The target is a putative toxin-antitoxin system toxin component of the PIN family, from Nevskia.

Target sequence: MSALYVIDTNVVVSALLTANPDSPPVVILQRMLGGELRYLLSTDLLAEYRSVLLRPRLMRKHGLDETELDELLTEIAANGTHREPQSSPPSPDPNDAHLLALLDCEPRAVLVSGDELTLYAVTPRSRSMTPRELVEHLGANG

Starting binder sequence: DKEIEEEIQKIIRSIRRMLRRFRENIRRILESGDEGGSPEDVAREIRRQIRKFIASLLFAIKQLRAVIEKMEEEEQ

Co-folded model of the target and the binder:
């Protein structure tokens, strides 16, 4: 049975900014776009992806216009498993509240983040791993 | 040079795999329609495959542009 992941915004951002086709965020986003990864989404998480990627500094870096970005986000949404948490657990950082809420509504979910502070914030309440660890698991389990 | 050429070839191989999978998926959907599937379901599945292919290709092209920008920076 394959695991169910929560893909932090920083992974999606990193995938769109790097020139390295072998980087773990790129592999993960390829799997998301191809429907080859099981991941959770909430309205708030998807909105965060969009809000962050539309920031002017990031638009200049990734080079996608709003139409192209919405094509990618539409496919990401179509391939995800949607959950809408009814409540949010207490969070030291309000910006992480939606991640904690999503992780709480699916206890077997695993957070995937490249941000050390975010990984620390969810531990020990939820399971987590880095993007590299996820790619290694995907390669080992085919 | 060799490193950049290798990165380009990896992206090209990824595009070829995407195209192969796309063609196979379209064939499979059309076969299910010939076996009595709903025309509306067939059309919906084809549109889904087209959207998936376009999104994956857009990402692959973005990666290719990033490799070209990396090459230009190294020449400066």
């Amino acid at each position: 049975m394959s695991a169910l992941y929560v893909i932090d915004t920083n992974v999606v951002v990193s995938a769109l900014l790097t020139a390295n086709p072998d980087s773990p965020p790129v592999v993960i986003l390829q799997r998301m776009l191809g429907g080859e990864l099981r991941y959770l989404l909430s309205t708030d998480l998807l909105a965060e992806y969009r809000s962050v990627l539309l920031r002017p500094r990031l638009m200049r870096k990734h080079g996608l216009d709003e139409t192209e970005l919405d094509e990618l986000l539409t496919e990401i949404a179509a391939n995800g498993t949607h959950r809408e948490p009814q409540s949010s657990p207490p969070s030291p950082d309000p910006n992480d509240a939606h991640l904690l809420a999503l992780l709480d509504c699916e206890p077997r979910a695993v957070l995937v983040s490249g941000d050390e502070l975010t990984l620390y914030a969810v531990t020990p309440r939820s399971r987590s791993m880095t993007p590299r660890e996820l790619v290694e698991h995907l390669g080992a389990n085919g | 040079d060799k490193e950049i050429e290798e990165e380009i070839q990896k992206i090209i191989r990824s595009i070829r795999r995407m195209l192969r999978r796309f063609r196979e998926n379209i064939r499979r959907i059309l076969e299910s329609g010939d076996e009595g599937g709903s025309p509306e379901d067939v059309a919906r599945e084809i549109r889904r495959q087209i959207r998936k292919f376009i999104a994956s290709l857009l990402f692959a092209i973005k990666q290719l542009r990033a490799v070209i920008e990396k090459m230009e920076e190294e020449e400066q």

All structures and effects described here are model-based predictions, and none has been tested experimentally.

Is the K70Y variant a weaker or stronger partner for the target than the starting design? Weaker, by prediction. K70, on the binder's second helix, only grazes the target's loop residue A19. With tyrosine there, the model cannot place the binder reliably, and so slight an original contact does not explain why. The starting design remains the reference, the best design so far, on which each swap is made.

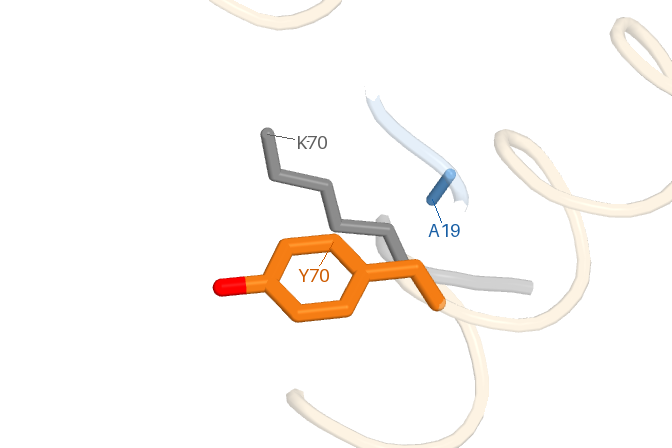
K70Y beside target A19, with the old side chain in gray, the new one in orange and target residues in blue. Each close-up shows one of several predicted models, with close polar atoms joined by dashes; the text goes by what most predictions agree on, which may be fewer bonds.

What would you expect if E24R were applied to the binder? Expect roughly unchanged binding. Neither glutamate nor arginine makes a lasting target contact from this spot on the first helix, which probably explains why reversing the charge matters little. The swap is not kept.

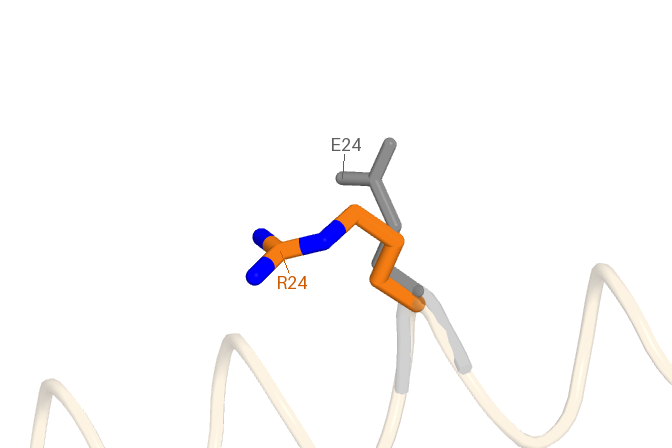
E24R, with no target residue near enough to draw.

What consequence does K52L have for binding? Predicted binding becomes much weaker. K52, on the second helix, lies against the target's G34 and E75, and the leucine variant has no dependable docked position. Leucine offers no charge or hydrogen-bonding group, so it may be a poor neighbor for the acidic E75. K52 stays.

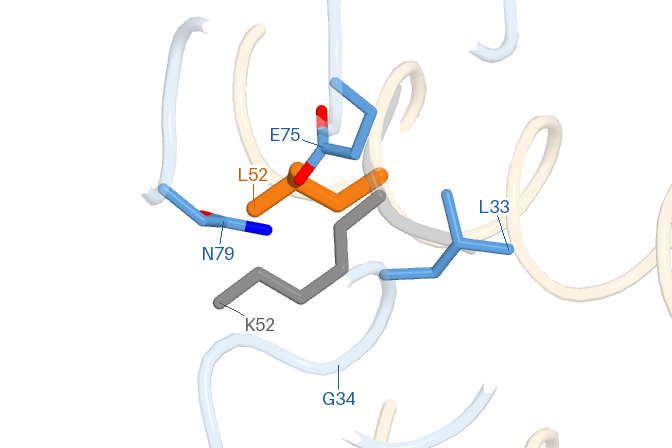
K52L laid onto the earlier design's pose, with target L33, G34, E75 and N79.

Is the K62M variant a weaker or stronger partner? Weaker, the model suggests. K62, also on the second helix, rests on the target's H62 and hydrogen-bonds to its backbone. Methionine has a similar reach but lacks the charged amino tip, and the binder's placement becomes uncertain. That tip appears useful here, and lysine is retained.

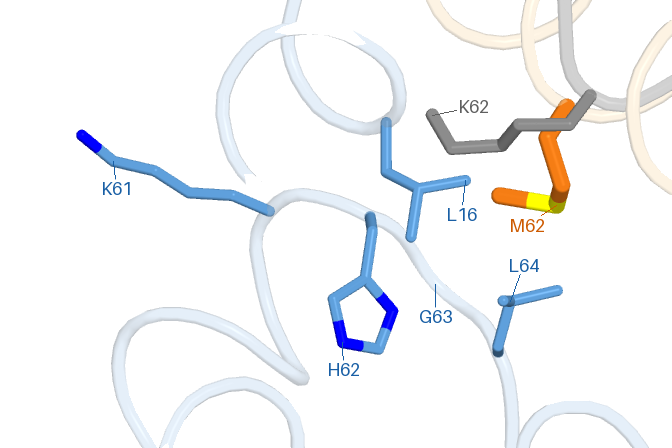
K62M with target L16, K61, H62, G63 and L64.

What would you expect from R47Q? Expect about the same binding. Position 47 is on the second helix, but neither arginine nor glutamine engages the target consistently, so removing the charge seems to cost nothing at the interface. The reference is unchanged.

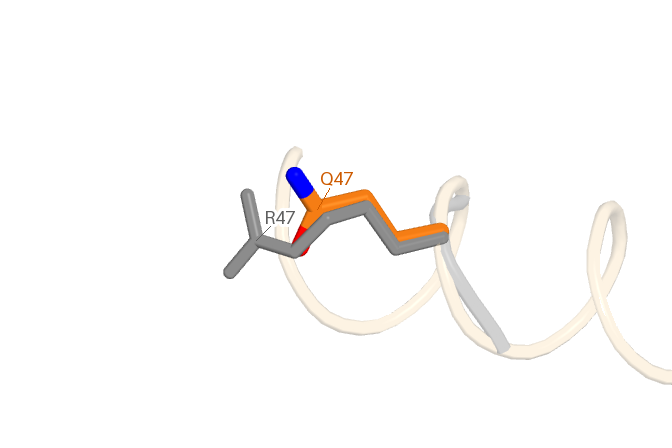
R47Q, with no target residue within drawing range.

What does F59A do to binding? Binding is predicted to become much weaker. From the second helix, F59 covers a mostly hydrophobic target patch made of A15, L16, V26, L29, Q30 and L33. With alanine, no reliable complex emerges. A lone methyl group probably leaves too little nonpolar surface to seat the helix, and the swap is dropped.

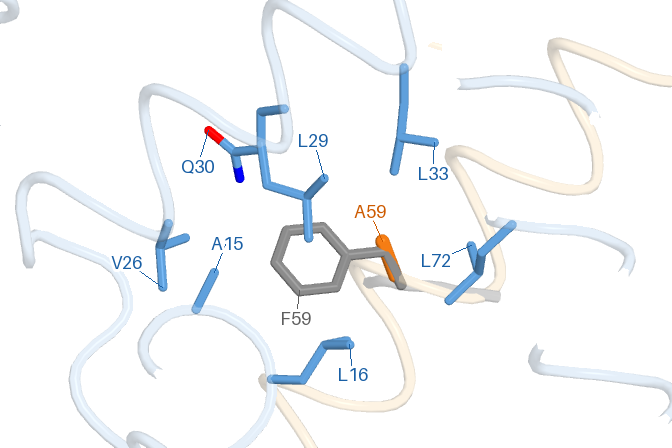
F59A laid onto the earlier design's pose, with target A15, L16, V26, L29, Q30, L33 and L72.

Is the A66M variant a weaker or stronger partner? Stronger, according to the prediction. A66, toward the end of the second helix, touches only the target's A19, whereas methionine extends across L17, T18 and A19. Its flexible, nonpolar chain plausibly fits a surface that alanine cannot reach. Meanwhile the binder's K62 gains contact with target L16 and loses its hydrogen bond to the H62 backbone, so that particular bond looks dispensable. A66M joins the reference.

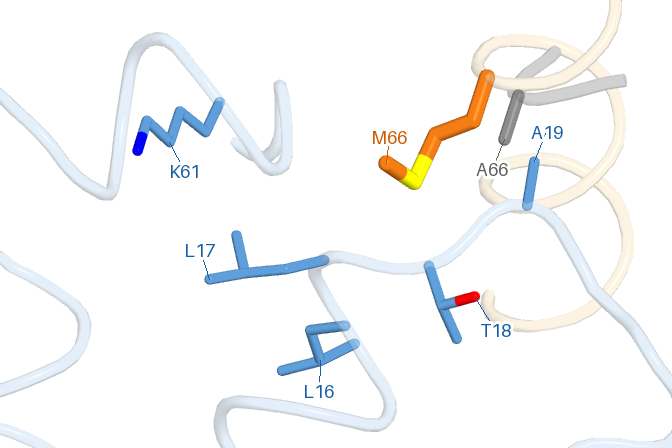
A66M with target L16, L17, T18, A19 and K61.

What would you expect if R21G were applied next? Expect roughly unchanged binding. R21, on the first helix, forms a salt bridge with the target's loop residue E36, and glycine gives up that contact. The pair apparently contributes little, as is common for salt bridges exposed to water. With no gain from the swap, R21 stays.

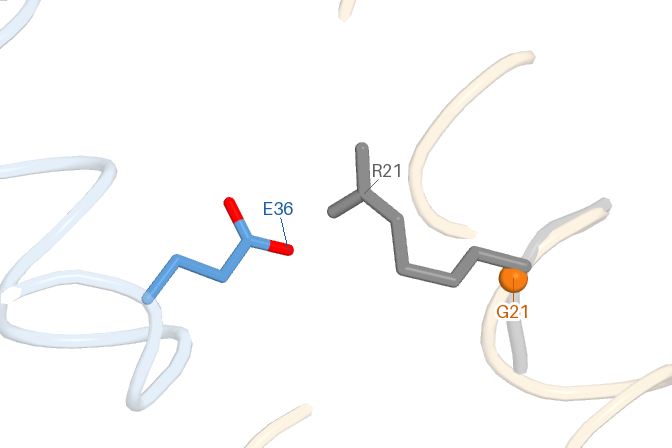
R21G with target E36.

What consequence does V67W have? Essentially none is predicted. V67, on the second helix, just brushes the target's A19, while tryptophan leans on that residue and hydrogen-bonds to its backbone. However, the binder's E7 loses contact with target P21. The gain and loss may cancel, and the swap is not adopted.

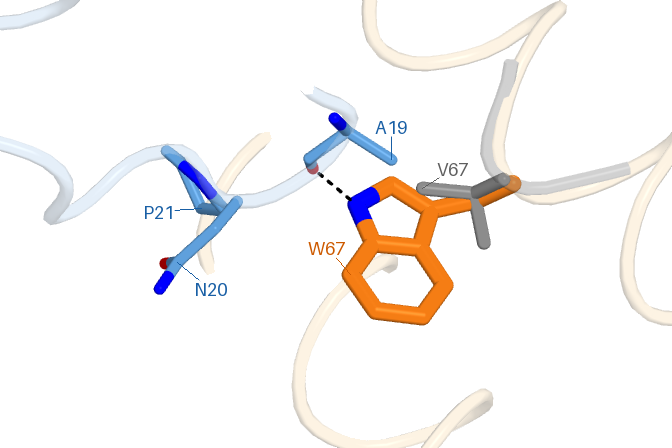
V67W with target A19, N20 and P21.

Is the S56Q variant a weaker or stronger partner? Stronger, the model indicates. S56, on the second helix, hardly reaches the target's L33 and G34. The longer glutamine settles against L33, and the binder's R21 also comes to rest on target E36. Glutamine's methylene groups can meet leucine while its amide remains free for polar partners, which may suit the rim of a hydrophobic patch. The reference now carries A66M and S56Q.

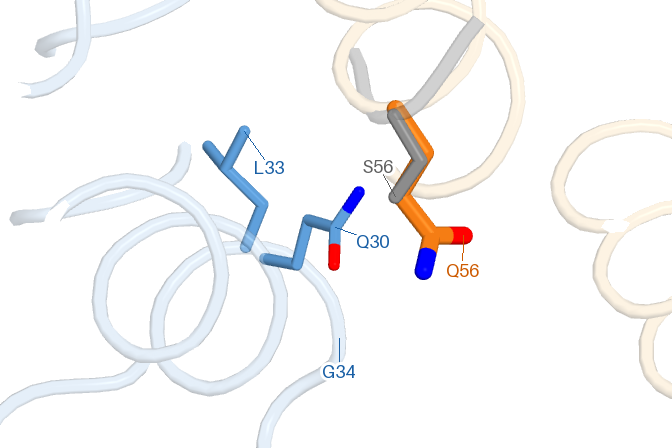
S56Q with target Q30, L33 and G34.

What would you expect if F59A were applied to this updated reference? Expect much weaker binding. The phenylalanine still spans the target patch that includes L16, V26, L29 and L33, and alanine again leaves the model unsure where the binder sits. M66 and Q56 evidently cannot make up for so small a side chain at 59, and the swap is again set aside.

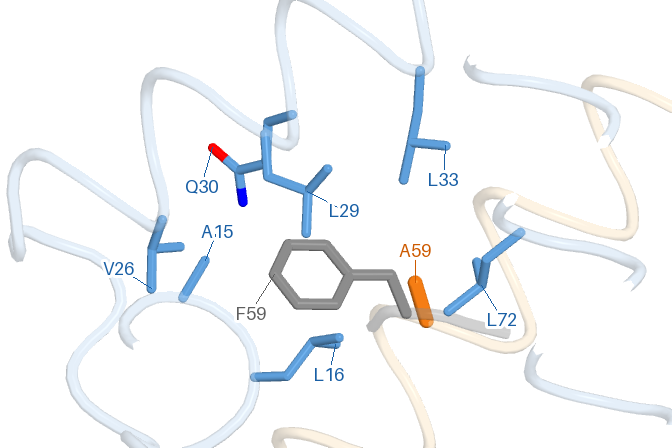
F59A laid onto the earlier design's pose, with target A15, L16, V26, L29, Q30, L33 and L72.

What consequence does R48Y have for binding? Computed binding becomes weaker. In the reference, R48 on the second helix forms a salt bridge with the target's E75 and a hydrogen bond with N79. Tyrosine holds no stable target contact, and the binder's R21 no longer lies against E36. Losing a positive partner for E75 is a likely cause. R48 is retained.

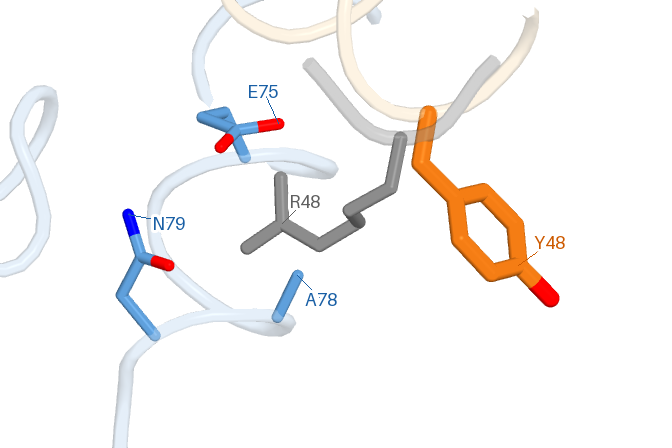
R48Y with target E75, A78 and N79.

Is the F59V variant a weaker or stronger partner? Much stronger, by prediction. Valine gives up phenylalanine's broad contact with the target patch around L16 and L33 and meets L72 instead. Other contacts shift too. On the first helix, S14 reaches target P21, and R17 replaces K10 in the salt bridge to D22. On the second, K52 takes over the salt bridge to E75 from R48, which also releases N79.

These changes suggest that the binder settles differently. Valine may keep enough hydrophobic bulk to anchor the helix, unlike alanine, while allowing a fit that the large ring prevents. F59V joins A66M and S56Q in the reference.

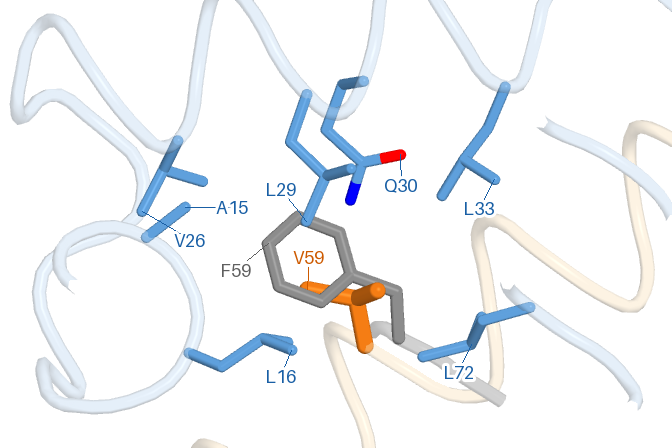
F59V with target A15, L16, V26, L29, Q30, L33 and L72.

What would you expect from K62Y? Expect weaker binding. The binder's K62 now hydrogen-bonds to the backbone of target L16 and T18 and lies against L16, H62 and L64. Tyrosine bonds to the backbone of L16, K61 and H62 and rests on H62, G63 and L64, but loses the T18 bond and the side-chain packing with L16. Since methionine also fares worse here, the site seems to prefer a flexible chain with a positive tip, well suited to backbone carbonyls. K62 stays.

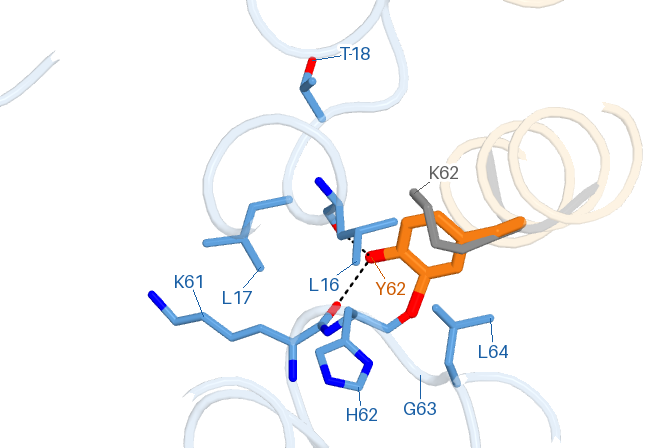
K62Y with target L16, L17, T18, K61, H62, G63 and L64.

What does K52N do to binding? Predicted binding is about unchanged. K52 touches the target's G34, forms a salt bridge with E75 and hydrogen-bonds to N79. Asparagine loses the salt bridge but keeps the G34 and N79 contacts, adding a hydrogen bond to the G34 backbone and contact with L33. Set beside the leucine result, this suggests that polarity matters more than charge, though the two swaps are made on different references. The reference keeps K52.

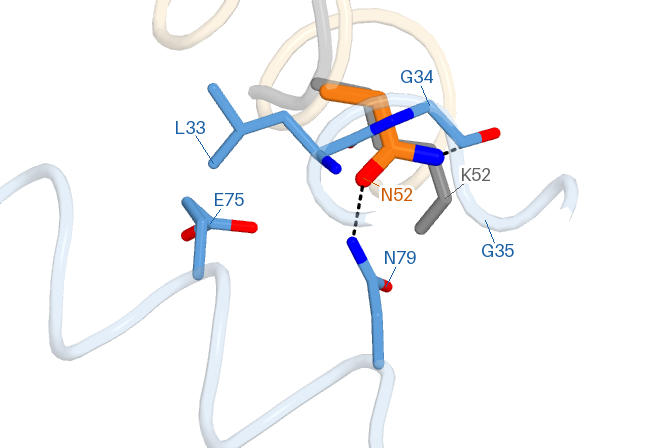
K52N with target L33, G34, G35, E75 and N79.

Is the K10R variant a weaker or stronger partner? Neither, the model suggests. K10, on the first helix, rests on the target's P21, and arginine extends that contact to D22. Elsewhere, the binder's K62 loses its hydrogen bond to the target's T18 backbone. Exchanging one long, positive side chain for another seems to be an even trade, and the swap is not kept.

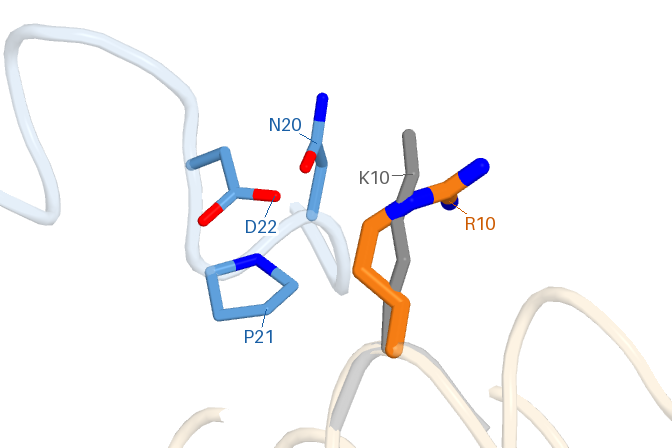
K10R with target N20, P21 and D22.

What would you expect if A55R were applied to the binder? Expect much weaker binding. A55, on the second helix, sits against the target's E75. Arginine touches E71, L72 and E75 and hydrogen-bonds to the E71 backbone, but the binder's K52 loses its links to E75 and N79, and V59 loses L72. Although the charge looks suitable for this acidic surface, the bulk probably holds the helix away from its better seating. A55 stays.

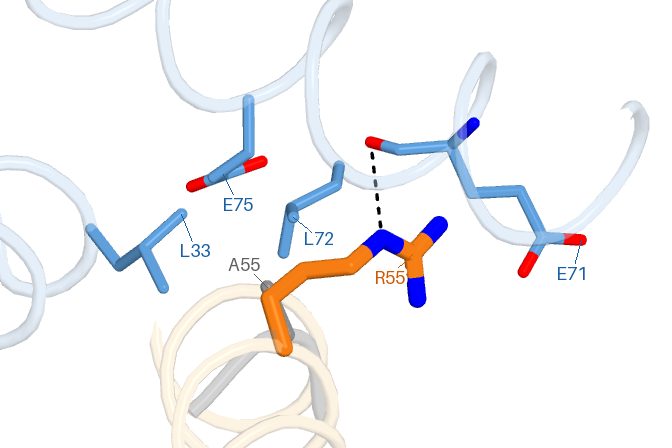
A55R with target L33, E71, L72 and E75.

The best design overall carries S56Q, F59V and A66M. It is predicted to bind much more strongly than the starting design, and its interface is modelled with confidence.

Final binder sequence: DKEIEEEIQKIIRSIRRMLRRFRENIRRILESGDEGGSPEDVAREIRRQIRKFIAQLLVAIKQLRMVIEKMEEEEQ

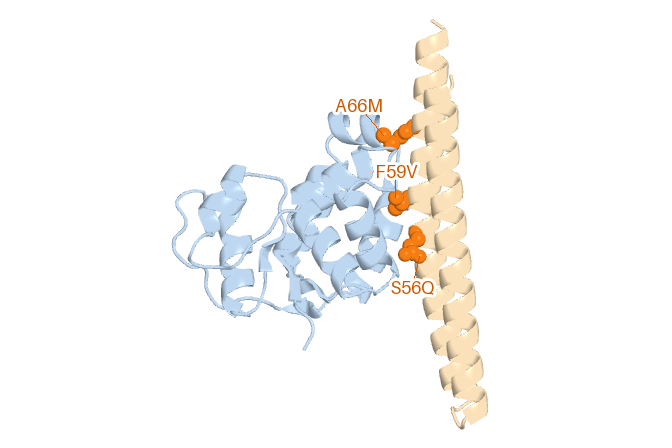
The final complex, with the target in pale blue, the binder in pale orange and side chains that differ from the start as orange spheres.

The predictions favor a binder whose second helix carries most of the interface. Position 59 does best with a medium-sized hydrophobic side chain, valine, which joins L58 against the target's L72. Position 66 benefits from methionine's reach over target L17, T18 and A19, and position 56 from glutamine, which in the final complex meets target L33 and hydrogen-bonds with Q30. Position 62 prefers lysine, bonding to the backbone of target L16 and T18. Near target E75 and N79, the predictions favor a polar residue at 52, a small one at 55 and arginine over tyrosine at 48, although R48 no longer bonds to them in the final design.

The first helix adds contacts with target P21, D22 and E36, and tolerates the swaps tried at 10, 21 and 24. The predictions argue against alanine at 59, leucine at 52, arginine at 55, methionine or tyrosine at 62, and tyrosine at 70. Above all, they favor side chains that let their neighbors fit, since extra contacts at one position can cost more useful ones elsewhere.